The target, a DUF4288 domain-containing protein from Actinomycetota, poses a mixed chemical problem: at this site, aromatic and aliphatic side chains lie among charged groups and backbone that can hydrogen-bond. A binder, here a nanobody, has to make up for the water it displaces from all of them. The structures and binding outcomes are all predictions, with no measurements behind them.

Target sequence: MSALSASVYRVTVRGRFRNLTEQAQRYLAGAQAEHDIFRSAYTEEGTFTYDERIQFFNLRYEVRAVDAAAAEATGQSEAELFLRTMGFGYDRLTVQVVDVSAIWDDVERRR

Starting nanobody: QLQLVESGGGLVQPGGSLRLSCEASGFTFSKAGLGWYRQAPGKQRELVAFIPLFGIPIYADSVKGRFTISRDNAKNTVYLQMNSLRPEDTAIYYCAAFGLLGGHIYDYWGKGTPVTVSS

Predicted structure:
């Protein structure tokens, strides 16, 4: 009986900030170093980055899901929860999903 | 350690009003997103009202103009004033707090307070 490899996806949720409150702008400006766009790791909890002009952001997730559509839905839902909780207004989100299960399968099977 | 305790629920006639309260211990509300959610029998839990960390309150369309969320940071309490209640507002109402720990959102929920709107 063969075990199915873990279906692992890298999900990038991108958007543009919109109608940020003055308080949100001050927070983001003050926290800039912690969210440098060059810190682009994929994590289960999500990695939040934005540009120096505080115009565009990314949230990057590592998602275990049954398929790419499920991973996309999960990443979008997680990103929306984060943005809503923080009160960061945004335009429409775009979601990119990359299946990295083959990399994981190859590593595990060589052992 | 962190606790959220709701109160103020009960039985009320259509058109009536209730004020729900949720008191927190173990952290200050000034650093959390705060919300009221509800779950009717056989339905999924839904957002009613929410105060984000940065910004103004948001409301479900079904309650706009009738419900008002507010907070009192000195008392670590969030309120839901419910006016013009309707039978479809019948549900268990849950207080929720959403905090940031490092780069992560974590959530805490109260046990809920039942609200019944009936003749």
């Amino acid at each position: 009986m063969s075990a199915l490899s873990a279906s692992v996806y890298r999900v990038t949720v991108r958007g543009r900030f919109r109608n940020l409150t003055e308080q949100a702008q001050r927070y983001l400006a003050g926290a800039q170093a912690e969210h440098d766009i060059f810190r682009s790791a994929y994590t289960e909890e999500g990695t939040f980055t934005y540009d120096e002009r505080i115009q565009f952001f990314n949230l990057r997730y590592e998602v275990r899901a049954v398929d790419a559509a499920a991973a996309e839905a999960t990443g979008q839902s997680e990103a929306e929860l984060f943005l809503r909780t923080m009160g960061f207004g945004y335009d429409r989100l775009t979601v990119q999903v990359v299946d990295v299960s083959a990399i994981w399968d190859d590593v595990e099977r060589r052992r | 350690q962190l606790q959220l305790v709701e109160s103020g629920g009960g039985l009320v006639q259509p058109g009536g009003s209730l004020r729900l309260s949720c008191e927190a211990s173990g952290f200050t509300f000034s650093k959390a997103g705060l919300g009221w959610y509800r779950q009717a029998p056989g339905k999924q839990r839904e957002l009613v009202a929410f105060i984000p960390l940065f910004g103004i309150p948001i409301y479900a369309d079904s309650v706009k103009g009738r419900f008002t969320i507010s907070r009192d940071n000195a008392k670590n309490t969030v309120y839901l004033q419910m006016n013009s209640l309707r039978p479809e507002d019948t549900a268990i109402y849950y207080c929720a707090a959403f905090g940031l720990l490092g780069g992560h959102i974590y959530d805490y929920w109260g046990k809920g307070t039942p609200v019944t709107v009936s003749s």

Numbering is sequential along each chain, without an antibody scheme. Initially, the binder's CDR2 lies against target residues R84 to F88 and the helix bearing Q23, A24 and Y27, while CDR3 reaches E45, F82, T85 and M86. Every edit is made to the parent sequence, meaning the best binder so far.

## Design 1: position 53

The edit is L to K at position 53 in CDR2, where leucine rests on target M86 and makes a backbone hydrogen bond to T85. Incorporating it is predicted to reduce affinity sharply. No reliable binding mode emerges, probably because a charged amine is a poor partner for methionine.

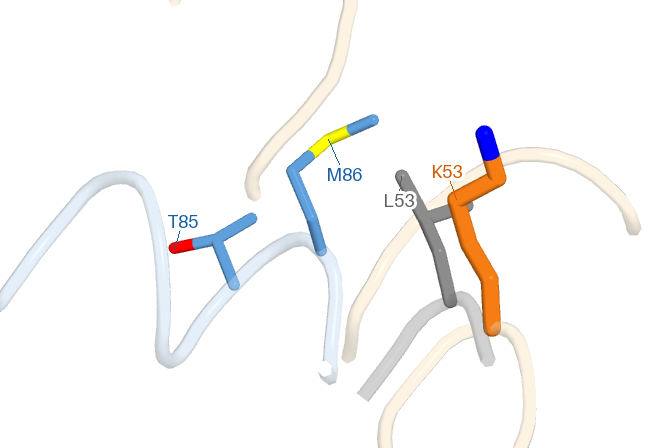
L to K at position 53, overlaid on the parent's pose near target T85 and M86, with the old side chain gray, the new one orange and target residues blue. These views use one predicted model apiece and draw its polar contacts as dashes; some don't hold up in repeat predictions, and the text doesn't count them.

## Design 2: positions 52, 54, 98 and 104

This design combines P to L at position 52, F to L at 54, F to H at 98 and H to N at 104. Binder F54 touches target Q23, A24, Y27, M86 and F88, while P52, F98 and H104 meet target G87, T85 and E45, respectively. The set greatly weakens predicted affinity. With no dependable complex to inspect, blame cannot be assigned.

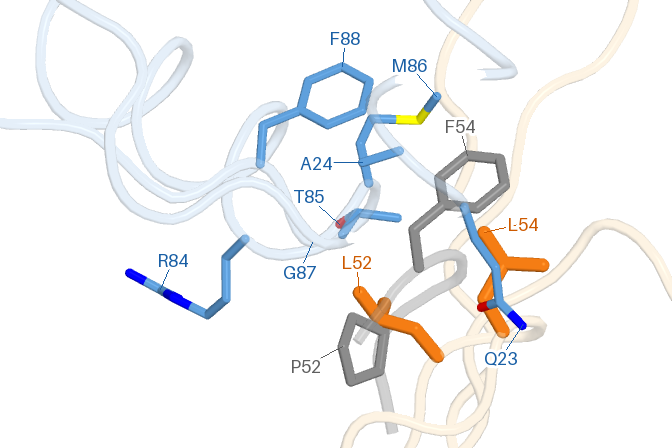
F to L at position 54 and P to L at 52, overlaid on the parent's pose near target Q23, A24 and R84 to F88.

## Design 3: position 50

The edit is F to K at position 50 in CDR2, whose ring lies against target R84 and T85. The modelled hold becomes far looser. The binder finds no convincing placement; in this background, lysine may sit too near the positive charge of R84.

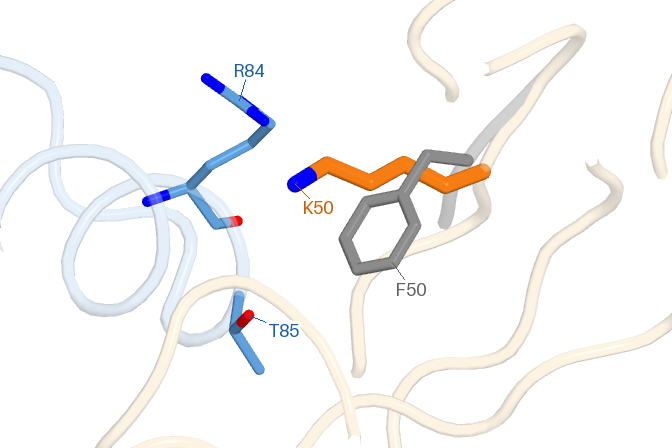
F to K at position 50, overlaid on the parent's pose beside target R84 and T85.

## Design 4: position 104

In CDR3, H to V at position 104 replaces a histidine touching target E45. This is predicted to boost affinity, and the variant becomes the parent sequence. Valine still meets E45, but the binder shifts: its L100 reaches target Y27 and F48, and its G103 pairs with the F48 backbone. Binder F50, P52 and F54 lose their packing against R84, G87 and M86, respectively. The gain plausibly comes from reseating CDR3.

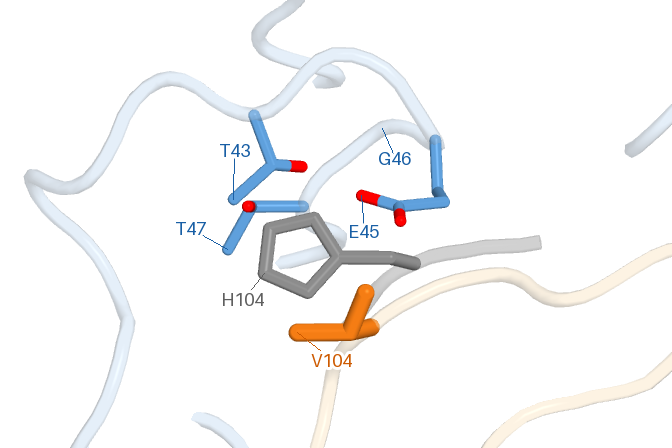
H to V at position 104 near target T43 and E45 to T47, with the old binder overlaid on the new pose.

## Design 5: position 54

Here F to E at position 54 replaces the ring lying among target Q23, A24, Y27 and F88. The edit severely weakens predicted affinity. No trustworthy complex results, likely because a carboxylate is costly to bury in these largely nonpolar surroundings.

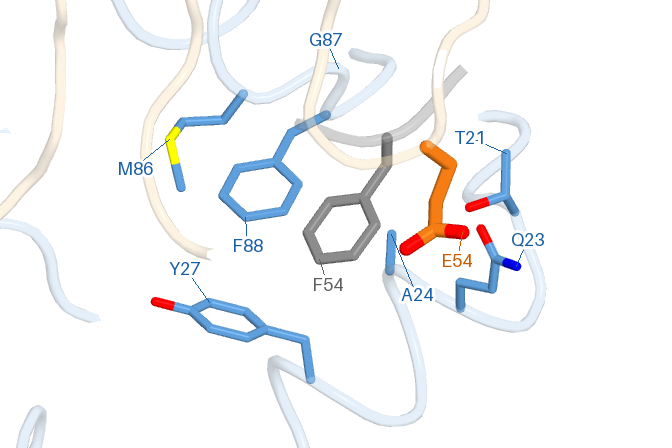
F to E at position 54, overlaid on the parent's pose among target Q23, A24, Y27 and F88.

## Design 6: position 98

The edit is F to I at position 98, a CDR3 residue now resting on target L81 and T85. The computed hold is tighter, and the edit is kept. Isoleucine preserves these contacts, and binder Y37 also reaches L81. A smaller hydrophobe may let the framework approach the helix.

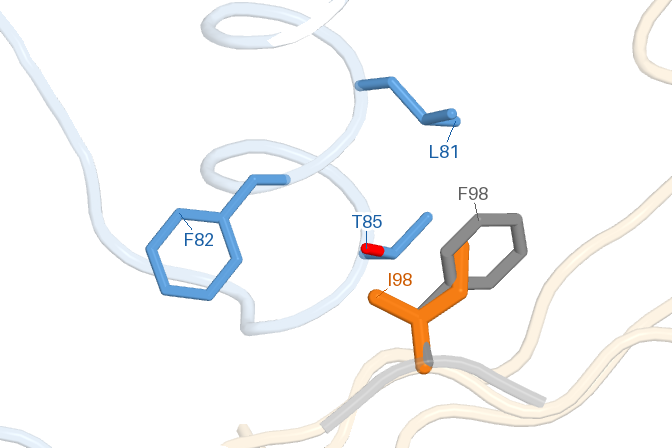
F to I at position 98 beside target L81, F82 and T85.

## Design 7: positions 98 and 102

This design pairs I to E at position 98, against target L81 and T85, with G to S at 102, which grazes target E34. Incorporating both is expected to reduce affinity. Glutamate hydrogen-bonds to T85 and touches F82 but leaves L81, while serine only brushes E34 and R39. The new bond probably fails to repay burying a charge, though neither edit is tested alone.

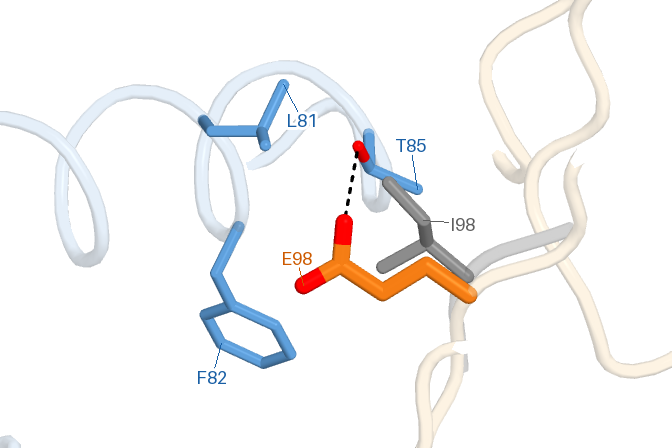
I to E at position 98 beside target L81, F82 and T85.

## Design 8: positions 50, 52, 54 and 98

The edits are F to S at position 50, P to M at 52, F to L at 54 and I to D at 98. Binder F50 and I98 both contact target T85, P52 skims R84 to G87, and F54 sits by Y27 and F88. Together the edits weaken predicted affinity drastically. No credible pose remains, perhaps because so much nonpolar packing changes at once.

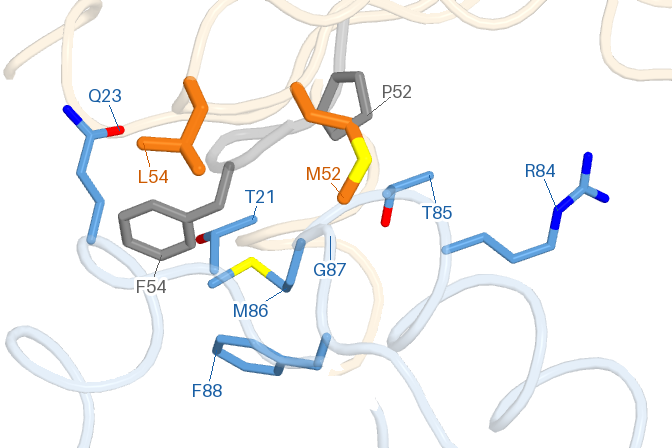
F to L at position 54 and P to M at 52, overlaid on the parent's pose near target Q23 and R84 to F88.

## Design 9: positions 98 and 105

Here I to Q at position 98, on target L81 and T85, accompanies I to N at 105, on target G46, Y61 and F82. The modelled hold is much looser. Glutamine keeps its neighbours and adds a hydrogen bond to T85; asparagine retains the backbone bond to G46 but loses Y61. Most contacts survive, so the likely cost is stripping water from polar amides.

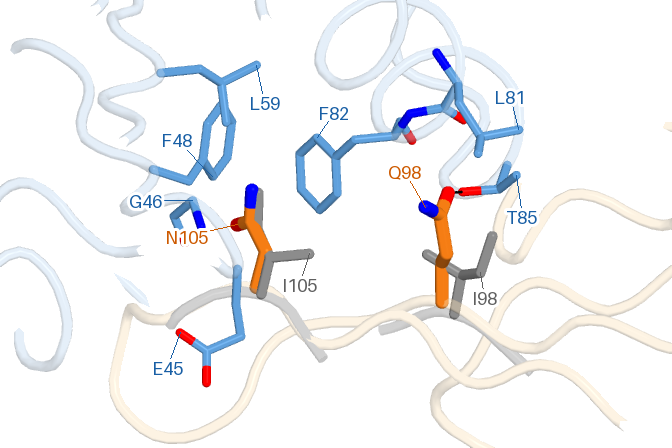
I to N at position 105 and I to Q at 98, with target G46, F48, L81, F82 and T85.

## Design 10: positions 103 and 107

The CDR3 edits are G to Y at position 103, whose backbone pairs with target F48, and D to K at 107, which has no persistent contact. Incorporating them is predicted to boost affinity, and both carry forward. Tyrosine keeps the backbone bond and covers target H35, R39, A41 and T47. Lysine forms a salt bridge with target E78 and a backbone hydrogen bond to E45. Binder P52 and I105 also gain packing on T85 and E45, respectively. Either edit could explain the gain.

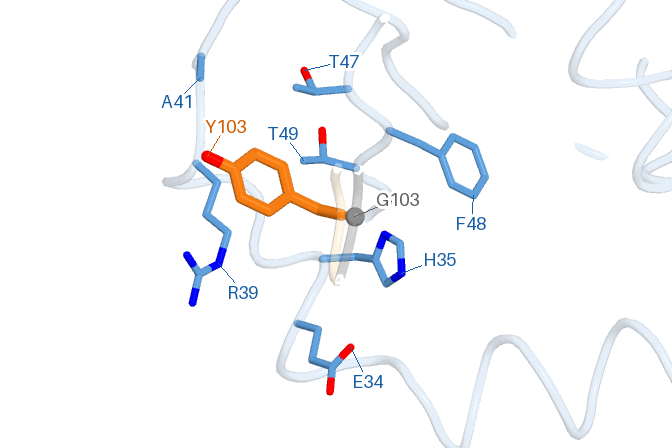
G to Y at position 103 among target H35, R39, A41, T47 and F48.

## Design 11: position 104

The edit V to H at position 104 restores histidine where valine now only skims target G46 and T47. It leaves predicted affinity about as it is, and the parent sequence stands. Histidine rests on T47, while binder P52 slips off target T85. Valine's earlier advantage apparently depends on the surrounding loop.

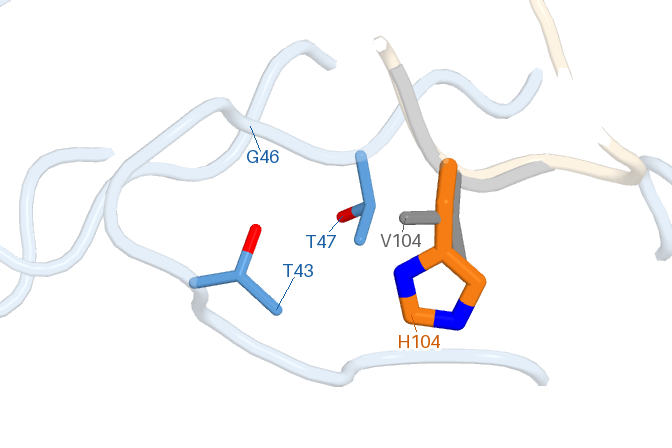
V to H at position 104 near target T43, G46 and T47.

## Design 12: position 105

The edit is I to S at position 105, where isoleucine contacts target E45, G46 and F82. The computed hold is looser. Serine keeps the G46 backbone bond and F82 contact and adds a hydrogen bond to the E45 backbone, with some repacking elsewhere. That bond seemingly cannot replace hydrophobic bulk.

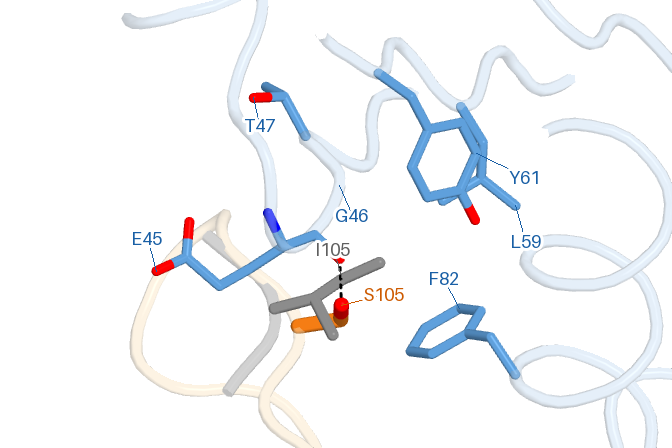
I to S at position 105 near target E45, G46, Y61 and F82.

## Design 13: positions 54, 98, 103 and 105

This design makes F to G at position 54, I to P at 98, Y to V at 103 and I to E at 105. The old residues' target partners include Y27, T85, H35 and F82, respectively. The combination is predicted to reduce affinity steeply. No well-defined complex forms, plausibly because both CDR2 and CDR3 lose packing.

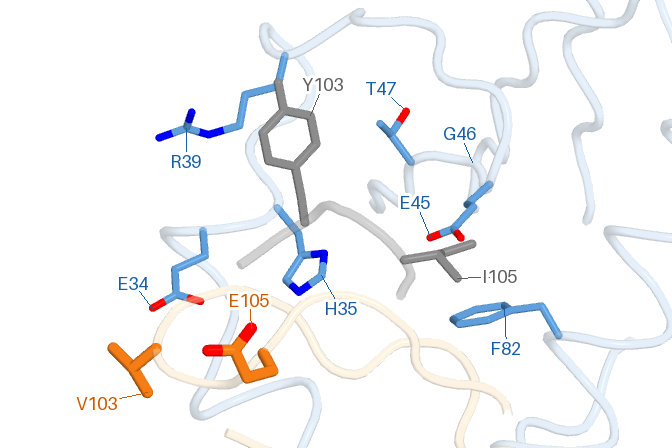
Y to V at position 103 and I to E at 105, overlaid on the parent's pose near target H35, R39, G46 and F82.

## Design 14: position 50

The edit is again F to K at position 50, where the ring now lies against target T85 alone. It improves predicted affinity and joins the parent sequence. Lysine hydrogen-bonds to T85, binder I98 gains target F82, and P52 loses its packing on T85. The same edit fares very badly in design 3; the intervening CDR3 edits may have seated the binder so that the amine reaches T85 without crowding R84.

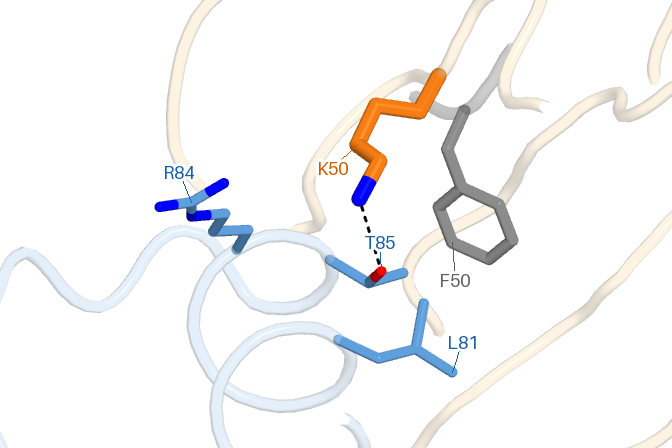
F to K at position 50 beside target L81, R84 and T85.

## Design 15: positions 33 and 106

Here G to K at position 33 in CDR1 accompanies Y to F at 106 in CDR3. The old residues merely brush target T85 and E45, respectively. The modelled hold is far looser, with no reliable placement. Those light contacts explain little, though there may be no room for lysine at 33.

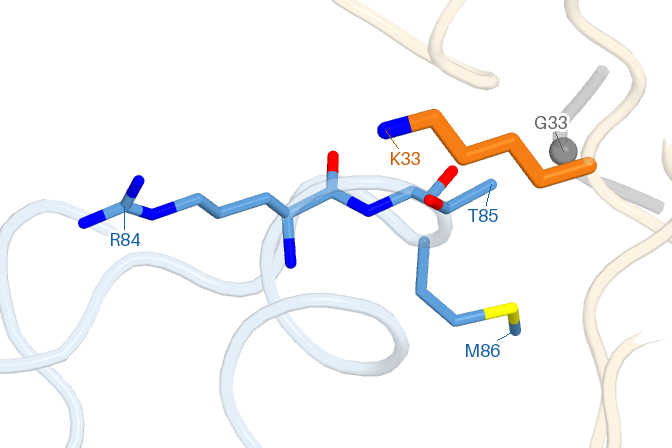
G to K at position 33, overlaid on the parent's pose near target R84, T85 and M86.

## Design 16: positions 51, 99, 103 and 104

The edits are I to D at position 51, G to F at 99, Y to P at 103 and V to H at 104. Binder Y103 covers target H35, R39, A41, T47 and T49; the others hardly reach the target. The set is expected to boost affinity and becomes the parent sequence.

Proline keeps only R39 and the F48 backbone bond, histidine rests on T47, and D51 and F99 stay peripheral. Binder F54 gains target G87, and I105 trades E45 for F48. The contacts do not clearly explain the gain; proline may stiffen the loop usefully, but its effect is not isolated.

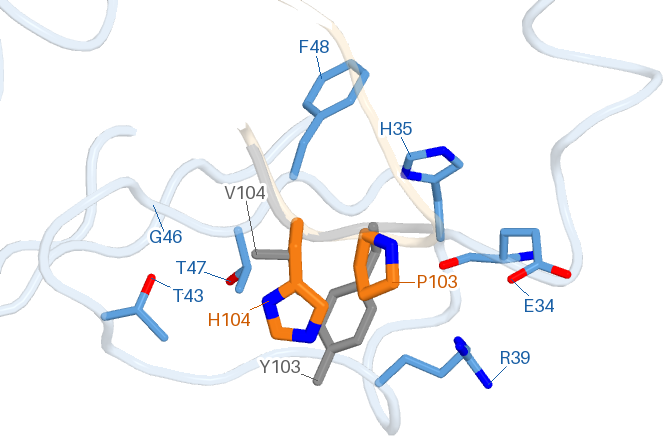
Y to P at position 103 and V to H at 104, near target H35, R39, T47 and F48.

## Design 17: positions 33, 50, 103 and 107

This design makes G to Y at position 33, K to F at 50, P to G at 103 and K to A at 107. Binder G33 skims target T85 and M86, K50 bonds to T85, P103 touches R39, and K107 pairs with E78. The edits greatly weaken predicted affinity. The binder shifts, its new tyrosine meeting target Y27 and M86 and its framework reaching L81, R84 and T85. The K50 hydrogen bond and the salt bridge vanish, as does binder L53's grip on T85 and M86. These losses probably outweigh the additions.

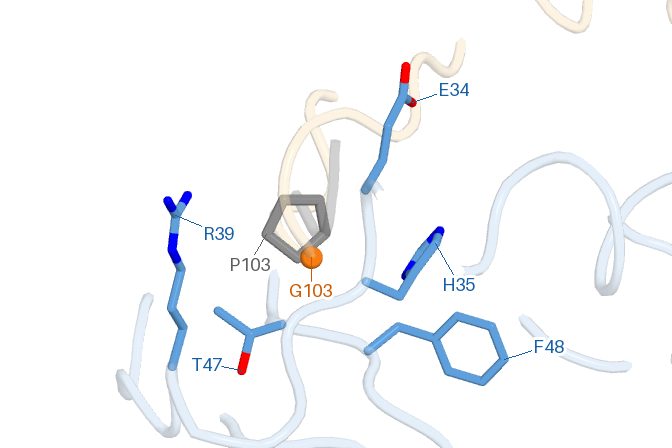
P to G at position 103 near target E34, R39 and F48.

## Design 18: position 54

The edit is F to R at position 54, whose ring contacts target Q23, A24, Y27, G87 and F88. The computed hold is much looser. Arginine touches the same residues and hydrogen-bonds to the M86 backbone, but the backbone pairing of binder positions 53 and 54 with M86 is lost. Taken with glutamate, this suggests that the pocket disfavors either charge.

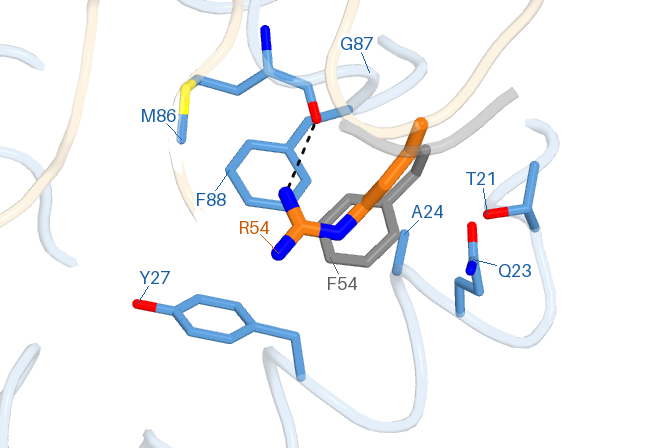
F to R at position 54 among target Q23, A24, Y27, M86 and F88.

## What this target wants

The best overall is design 16, predicted to bind far better than the start: QLQLVESGGGLVQPGGSLRLSCEASGFTFSKAGLGWYRQAPGKQRELVAKDPLFGIPIYADSVKGRFTISRDNAKNTVYLQMNSLRPEDTAIYYCAAIFLLGPHIYKYWGKGTPVTVSS

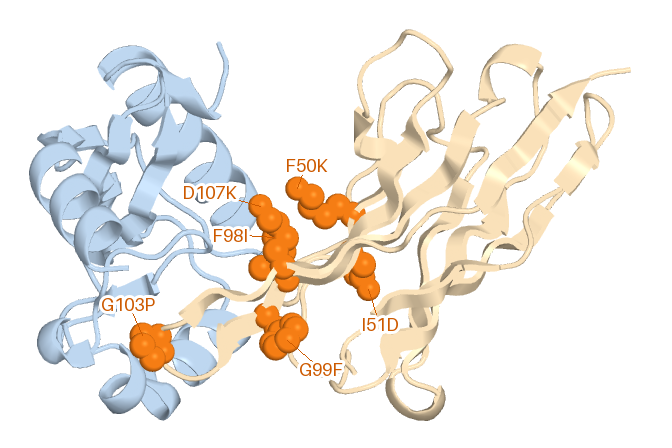
The whole final complex, with the target pale blue, the binder pale orange and side chains that differ from the start as orange spheres.

The predictions favor hydrophobic packing supported by backbone pairing. In CDR2, that means phenylalanine at 54, against target Y27 and F88, and leucine at 53, on M86, with backbone bonds to T85 and M86. In CDR3, it means isoleucine at 98 and 105 around target F82, and backbone bonds from 103 and 105 to target F48 and G46. Binder L100 also packs broadly, though it is never varied.

Around that core, the favored designs have lysine at 107 opposite target E78 and lysine at 50 bonding to T85, the latter helping only in the later CDR3 background. Position 103 accommodates tyrosine or proline, and 104 eventually accepts valine or histidine.

The predictions argue against lysine at 53, either charge at 54, and polar residues at 98 or 105, even when they add a hydrogen bond. Bulk at 33 also looks unfavorable, although it appears only alongside other edits.